A tryptophan on a strand of the target, an HTH arsR-type domain-containing protein from the Terrabacteria group, sits where all three binding loops (CDRs) of our nanobody meet. Every structure and outcome here is a prediction from a modeled interface, not a measurement.

Target: MLEASALVFKALSDPARLKILAHLAQNQNPDGACCGPQPGLCACDLETVTGLSQPTVSHHMKCLVSVHLVKGEKRGKWMYYRIDPRGFALIKTFLPTIGG

Starting nanobody: EVQLLESGGGEVQPGGSLRLSCAASGFTFSETQMSWYRQAPGKQREWVSVIHFDGWTYYAESVKGRFTISRDNAKNTLYLQMSSLRAEDTAVYYCARLTASSDYKYSRSWGQGTLVTVKP

Predicted structure:
Amino acid sequence: MLEASALVFKALSDPARLKILAHLAQNQNPDGACCGPQPGLCACDLETVTGLSQPTVSHHMKCLVSVHLVKGEKRGKWMYYRIDPRGFALIKTFLPTIGG
Amino acid sequence: EVQLLESGGGEVQPGGSLRLSCAASGFTFSETQMSWYRQAPGKQREWVSVIHFDGWTYYAESVKGRFTISRDNAKNTLYLQMSSLRAEDTAVYYCARLTASSDYKYSRSWGQGTLVTVKP
């Protein structure tokens, strides 16, 4: 849907949210380890690496969650965030493919 | 009473290695996230590395590939193995405990620090 895709692009148009996504992408486990530490960053990690306040990080995470670019997961008292591929898949049809 | 006691600091030559330790007490160590920070003279305290309660690690770009954070939940101890040390690594290194409330609010508790000096 064009309207949903436009919202995803709007969420991507913020440098702070791009920085957040870059950190989350670096901390994914590409092999999907089943028995070790789980990938993802907590809001505290994001405050640390971005230098943003907790309320500002919380606002950005709500924006990213609302368009399915990230998803949150409770791990005890910790809220963790990971890349959500659904938002990226939604906009993929608007991006040219280079090399294959 | 919560206590975080750093040790293992000292003087080292460039390219050298040190292992810092942080003995923790007064809380359930295995349920916390632990981190290292450092403060060079005249500078703000900066983050170095974090280890999550389940062992996941993350590093500041300036130390990535040279420092390794680890934890021993049986000994309530946090470690920082530093290698390939450079003059810019000279700082007081602080152990920090991160805690979370049921409202997902996070706070930090600090140790006293241990001095690392990399001499030219």

That tryptophan is the target's W78. Numbering runs sequentially along each chain rather than following an antibody scheme. Each mutant is compared with the baseline, the best design so far.

Problem: The binder's Y104, in CDR3, rests against the target's K74, K77, W78 and M79 and has a backbone hydrogen bond with Q54. What does Y104W do?

Solution: The change is computed to be neutral, and Y104 stays. Tryptophan keeps contact only with the target's M79, so its larger ring may make up there for what is lost elsewhere.

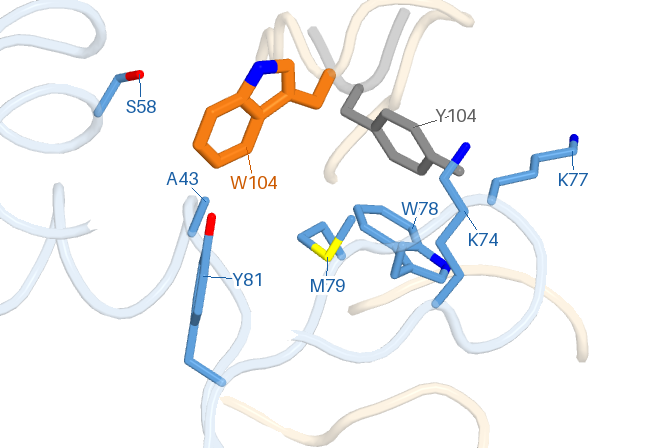
Y104W, with the old side chain gray, the new one orange, and target residues including K77, W78 and M79 blue. These views use one predicted model apiece and draw its polar contacts as dashes; only those that persist from model to model count as bonds in the text.

Problem: In CDR2, the binder's H52 touches and hydrogen-bonds to the target's D45 and Y80. How does H52F fare?

Solution: It is computed to be strongly unfavorable. The mutant has no reliable placement on the target. Phenylalanine offers a ring but no nitrogens, which probably leaves the target's D45 and Y80 without their polar partner.

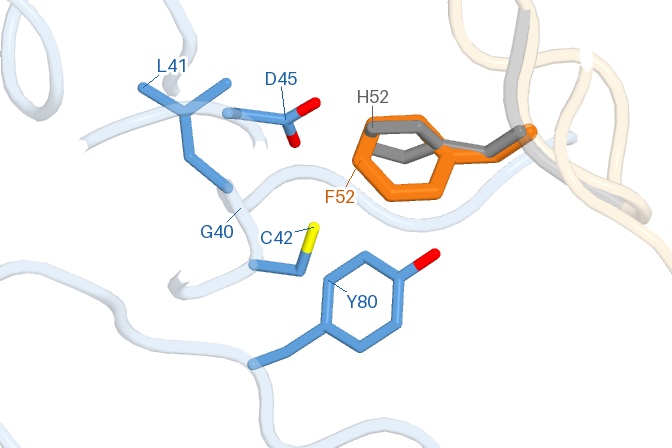
H52F laid onto the baseline pose, near the target's D45 and Y80.

Problem: The binder's Y58, also in CDR2, hydrogen-bonds to the target's H23 and Q26 and lies against H23, N27, L41 and V49. What follows from Y58T?

Solution: This mutant is computed to be unfavorable, and its pose is uncertain. Threonine has a hydroxyl too, but is likely too short to span the same surface.

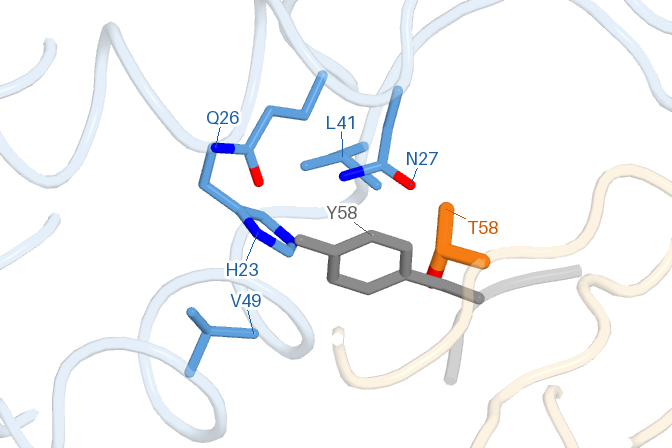
Y58T beside the target's H23, Q26, N27, L41 and V49.

Problem: R108, in the binder's CDR3, hydrogen-bonds to T48 on a target helix. What happens with R108T?

Solution: The swap is computed to be highly unfavorable. There is no trustworthy complex to inspect, but arginine's reach and charge plausibly suit a helix that also carries the target's acidic E47.

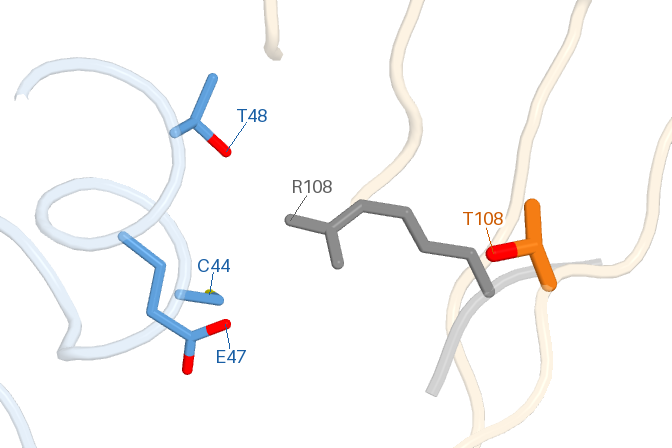
R108T laid onto the baseline pose, with the target's C44, E47 and T48.

Problem: The binder's F53, in CDR2, nestles against the target's R75, W78 and Y80. What is the effect of F53P?

Solution: Proline is computed to be unfavorable, with no dependable pose. It removes an aromatic face from an aromatic patch and restricts the loop's backbone, and either could be responsible.

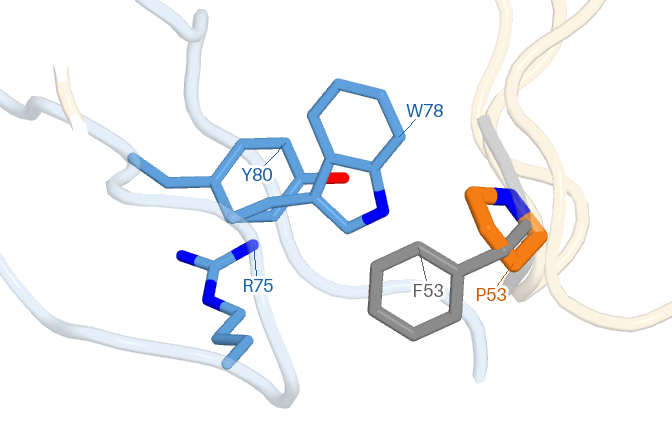
F53P next to the target's R75, W78 and Y80.

Problem: In CDR1, the binder's Q33 leans on the target's W78 and hydrogen-bonds to Y80. How does Q33R compare?

Solution: Arginine is computed to be strongly unfavorable, and the model cannot settle on a complex. The longer, charged side chain may not fit beside these target rings.

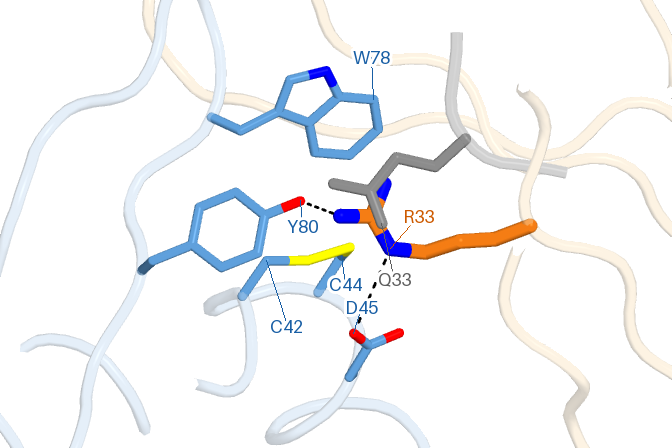
Q33R among the target's C44, D45, W78 and Y80.

Problem: The baseline still has H52, hydrogen-bonded to the target's D45 and Y80. What about H52V?

Solution: By a wide margin, it is computed to be unfavorable. Its contacts cannot be read with confidence. Valine and phenylalanine differ in size but both lack polar groups, which points to histidine's hydrogen bonding as the missing feature.

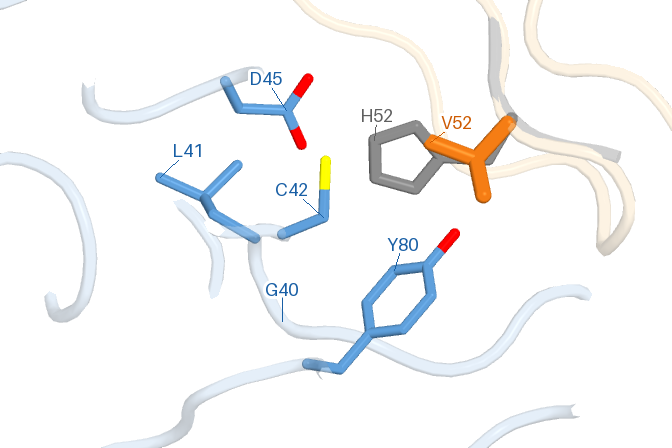
H52V laid onto the baseline pose, near the target's C42, D45 and Y80.

Problem: The binder's Q33 still touches the target's W78 and bonds to Y80. What does Q33H bring?

Solution: Histidine is computed to be strongly favorable, and this mutant becomes the baseline. H33 keeps the same target partners, while the binder's W56 gains contact with the target's G40 and L41. A compact, rigid ring may fit against W78 better than a flexible amide while still offering a hydrogen bond.

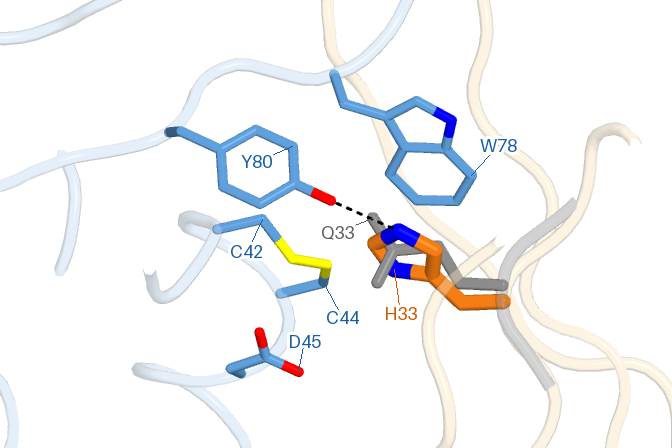
Q33H with the target's C42, C44, W78 and Y80.

Problem: The binder's W56, in CDR2, covers the target's N27 and the loop from P37 to L41. How does W56S turn out?

Solution: It is computed to be unfavorable. Serine only grazes the target's P37, and the binder's D54 loses its hydrogen bond to the target's Q38 backbone. The binder's Y106 picks up the target's C42, but that apparently cannot replace a broad ring lying on a proline-rich loop.

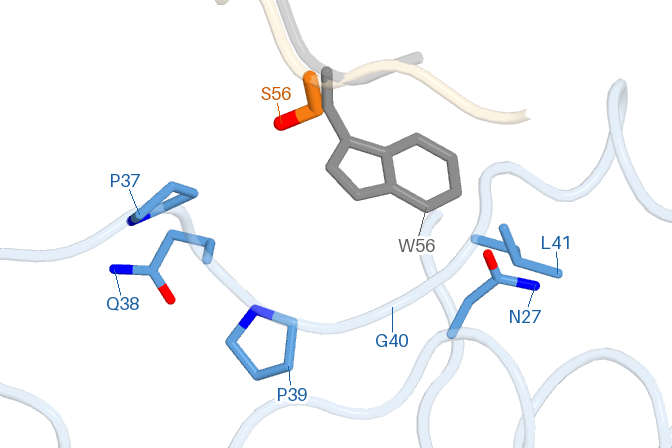
W56S against the target's N27 and its loop from P37 to L41.

Problem: The binder's H33 sits against the target's W78 and bonds to Y80. Where does H33E land?

Solution: Glutamate is computed to be very unfavorable, leaving the binding geometry unresolved. A negative charge close to the target's D45, together with loss of the ring, is a plausible cause.

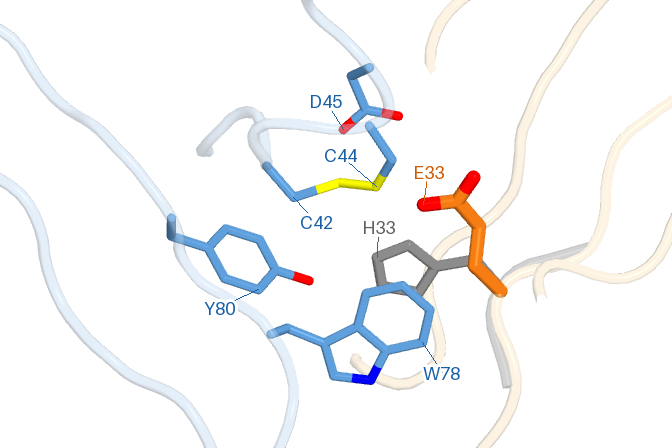
H33E laid onto the baseline pose, with the target's D45, W78 and Y80.

Problem: D54, in the binder's CDR2, touches the target's P37 and hydrogen-bonds to the backbone of Q38. What does D54I do?

Solution: The result is computed to be strongly unfavorable, and no convincing pose emerges. Isoleucine's side chain cannot hydrogen-bond, so it likely gives up the hold on the target's backbone.

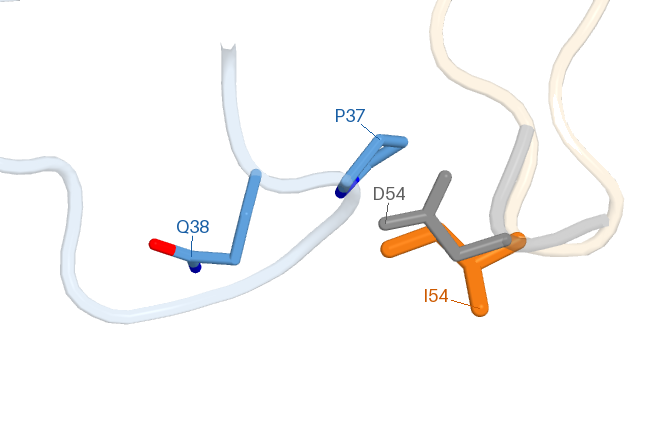
D54I laid onto the baseline pose, beside the target's P37 and Q38.

Problem: D54L replaces the same binder aspartate, partner to the target's P37 and Q38, with a differently branched side chain. How does it fare?

Solution: Leucine is also computed to be strongly unfavorable, again without a reliable complex. That suggests the trouble lies in losing aspartate's chemistry, wherever the replacement branches.

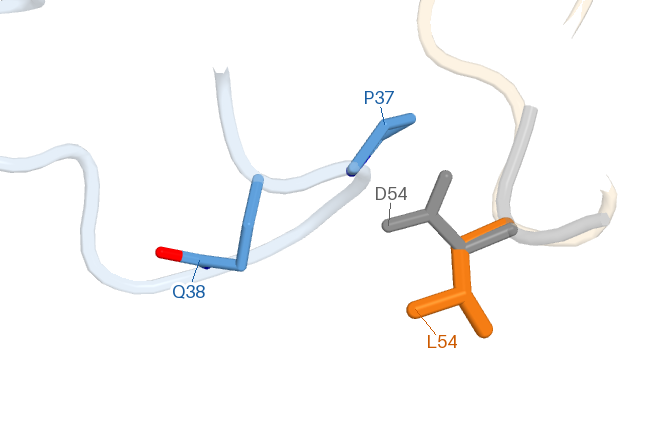
D54L laid onto the baseline pose, beside the target's P37 and Q38.

Problem: The binder's L98, in CDR3, contacts the target's C44 and W78. What comes of L98V?

Solution: Valine is computed to make little difference, so the baseline keeps L98. V98 reaches the same target residues, and new hydrogen bonds join the binder's Y37 to the target's T48 and the binder's R108 to the target's C44 backbone. Either aliphatic side chain seems adequate here.

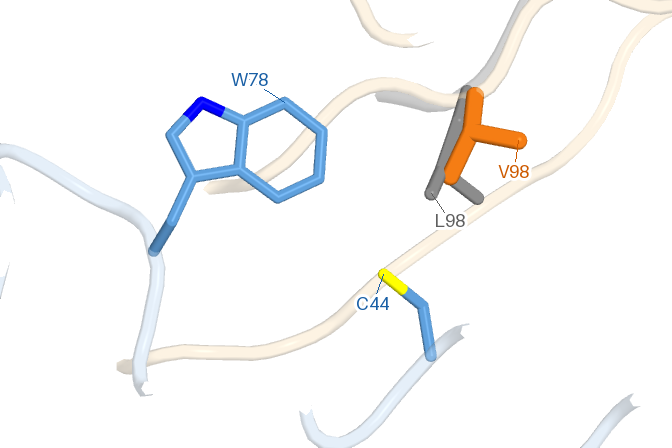
L98V with the target's C44 and W78.

Problem: H33A puts a methyl group where the binder's histidine meets the target's W78 and Y80. What is the result?

Solution: Alanine is computed to be highly unfavorable, and its placement is in doubt. It adds neither bulk nor charge, so this position probably needs to supply packing and polarity as well as avoid clashes.

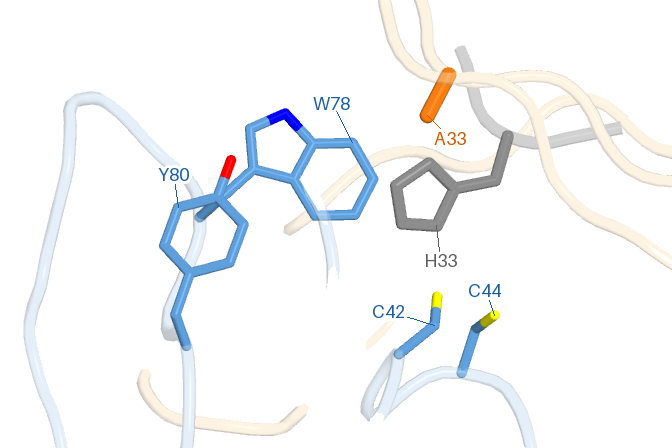
H33A near the target's C42, C44, W78 and Y80.

Problem: S101, in the binder's CDR3, just brushes the target's K77. What does S101T do?

Solution: The change is computed to be favorable and joins Q33H in the baseline. T101 has no lasting target contact, but the interface shifts. The binder's E31 gains packing against the target's K77 and a backbone hydrogen bond with W78, and the binder's F53 settles against the target's R75. Some contacts go, including the bond from the binder's H33 to the target's Y80. The benefit looks indirect, perhaps through the shape of CDR3.

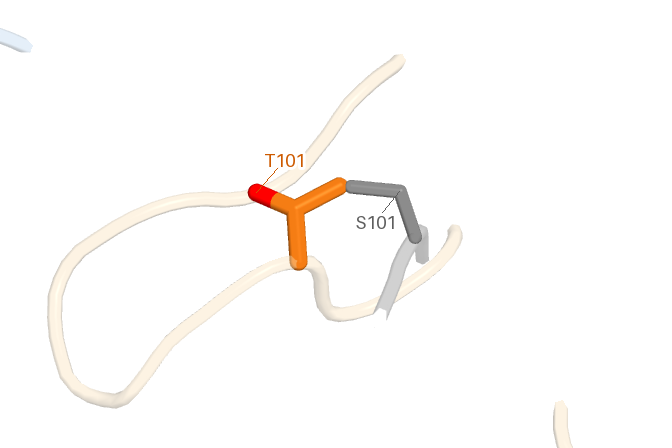
S101T, with no target residue close enough to be drawn.

Problem: The binder's E31, in CDR1, now forms a salt bridge with the target's K77 and a backbone hydrogen bond with W78. How does E31I compare?

Solution: Isoleucine is computed to be strongly unfavorable. It only skims the target's W78, and the binder's F53 and Y58 shed contacts, although its H33 bonds to the target's Y80 again. Losing the charge pair is the likeliest explanation.

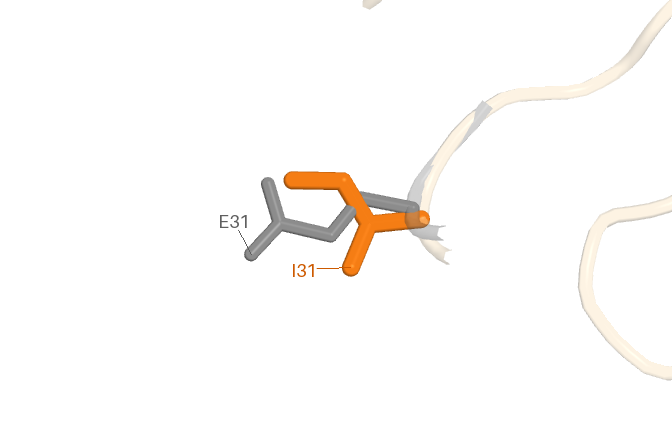
E31I, with the old binder laid onto the new pose and no target residue near enough to draw.

Problem: In the current baseline, Y106 of CDR3 lies against the target's A43, C44, Q54 and W78, with a hydrogen bond to E47 and a backbone one to Q54. What happens with Y106N?

Solution: This one is computed to be unfavorable. Asparagine makes no consistent contact with the target, and other contacts reshuffle. It is probably too small to bridge the target's helix and W78 as the tyrosine ring does.

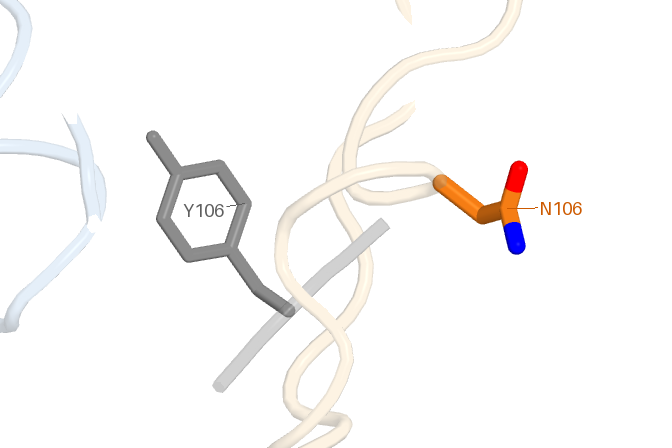
Y106N, with the old binder laid onto the new pose and no target residue within drawing range.

Problem: The binder's D103, in CDR3, touches the target's M79 and has a backbone hydrogen bond with Y81. What is the effect of D103G?

Solution: Glycine is computed to be favorable and is carried forward. It hardly meets the target's M79, but the binder's neighboring Y104 now rests on the target's G72 and M79, leaving S58. The binder's H33 also regains its bond to the target's Y80. A more flexible backbone may let the tyrosine settle onto the target's strands.

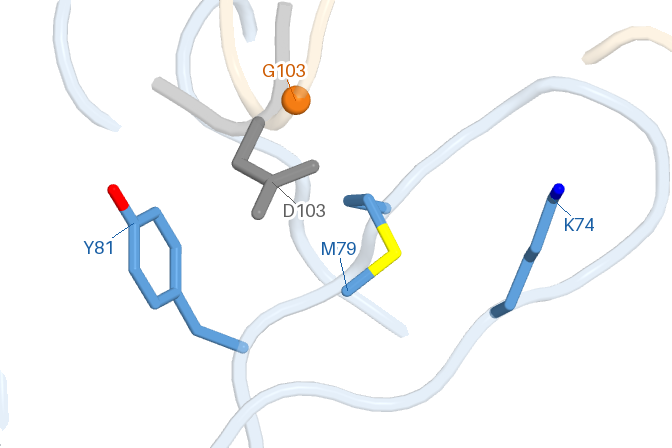
D103G near the target's K74, M79 and Y81.

Problem: The binder's D54 still touches the target's P37 and bonds to the Q38 backbone. How does the small, polar replacement D54S fare?

Solution: It is computed to be strongly unfavorable. Serine makes only glancing contact with the target's P37 and loses the bond, even as the binder's W56 gains the target's G40 and L41. Taken with isoleucine and leucine, this suggests that polarity alone is insufficient and that aspartate's reach or charge matters.

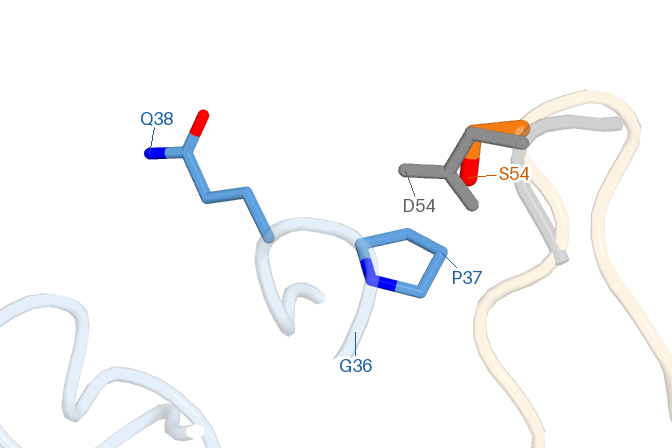
D54S beside the target's G36, P37 and Q38.

The best design overall carries Q33H, S101T and D103G. It is computed to be far more favorable than the start, and its interface is predicted with confidence.

Final nanobody: EVQLLESGGGEVQPGGSLRLSCAASGFTFSETHMSWYRQAPGKQREWVSVIHFDGWTYYAESVKGRFTISRDNAKNTLYLQMSSLRAEDTAVYYCARLTATSGYKYSRSWGQGTLVTVKP

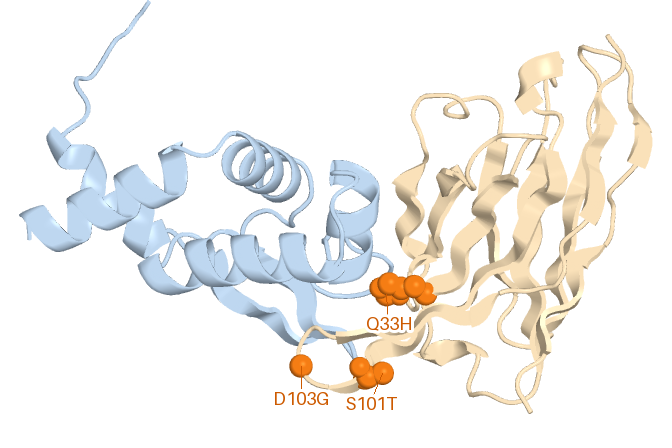
The whole final complex, with the target pale blue, the binder pale orange and the side chains that differ from the start as orange spheres.

The predictions favor a binder that surrounds the target's W78 with rings and aliphatic groups while satisfying the polar groups nearby. That means histidine at binder position 33, against the target's W78 and Y80, and histidine at 52, bonding to the target's D45 and Y80. The binder's aromatic F53 and Y106 add to the packing, and position 98 accepts leucine or valine. Along the target's proline-rich loop, the models prefer the broad rings of the binder's W56 and Y58, with its D54 holding the target's backbone.

At the edges, they favor complementary charges: the binder's E31 with the target's K77, and the binder's R108 with the target's E47. In CDR3, threonine at 101 and glycine at 103 are preferred despite making little contact, probably because they shape the loop. The predictions argue against shrinking the contacting aromatics, removing those charge pairs, putting a nonpolar residue at 52, replacing the aspartate at 54, or giving position 33 a long charged side chain or a tiny one.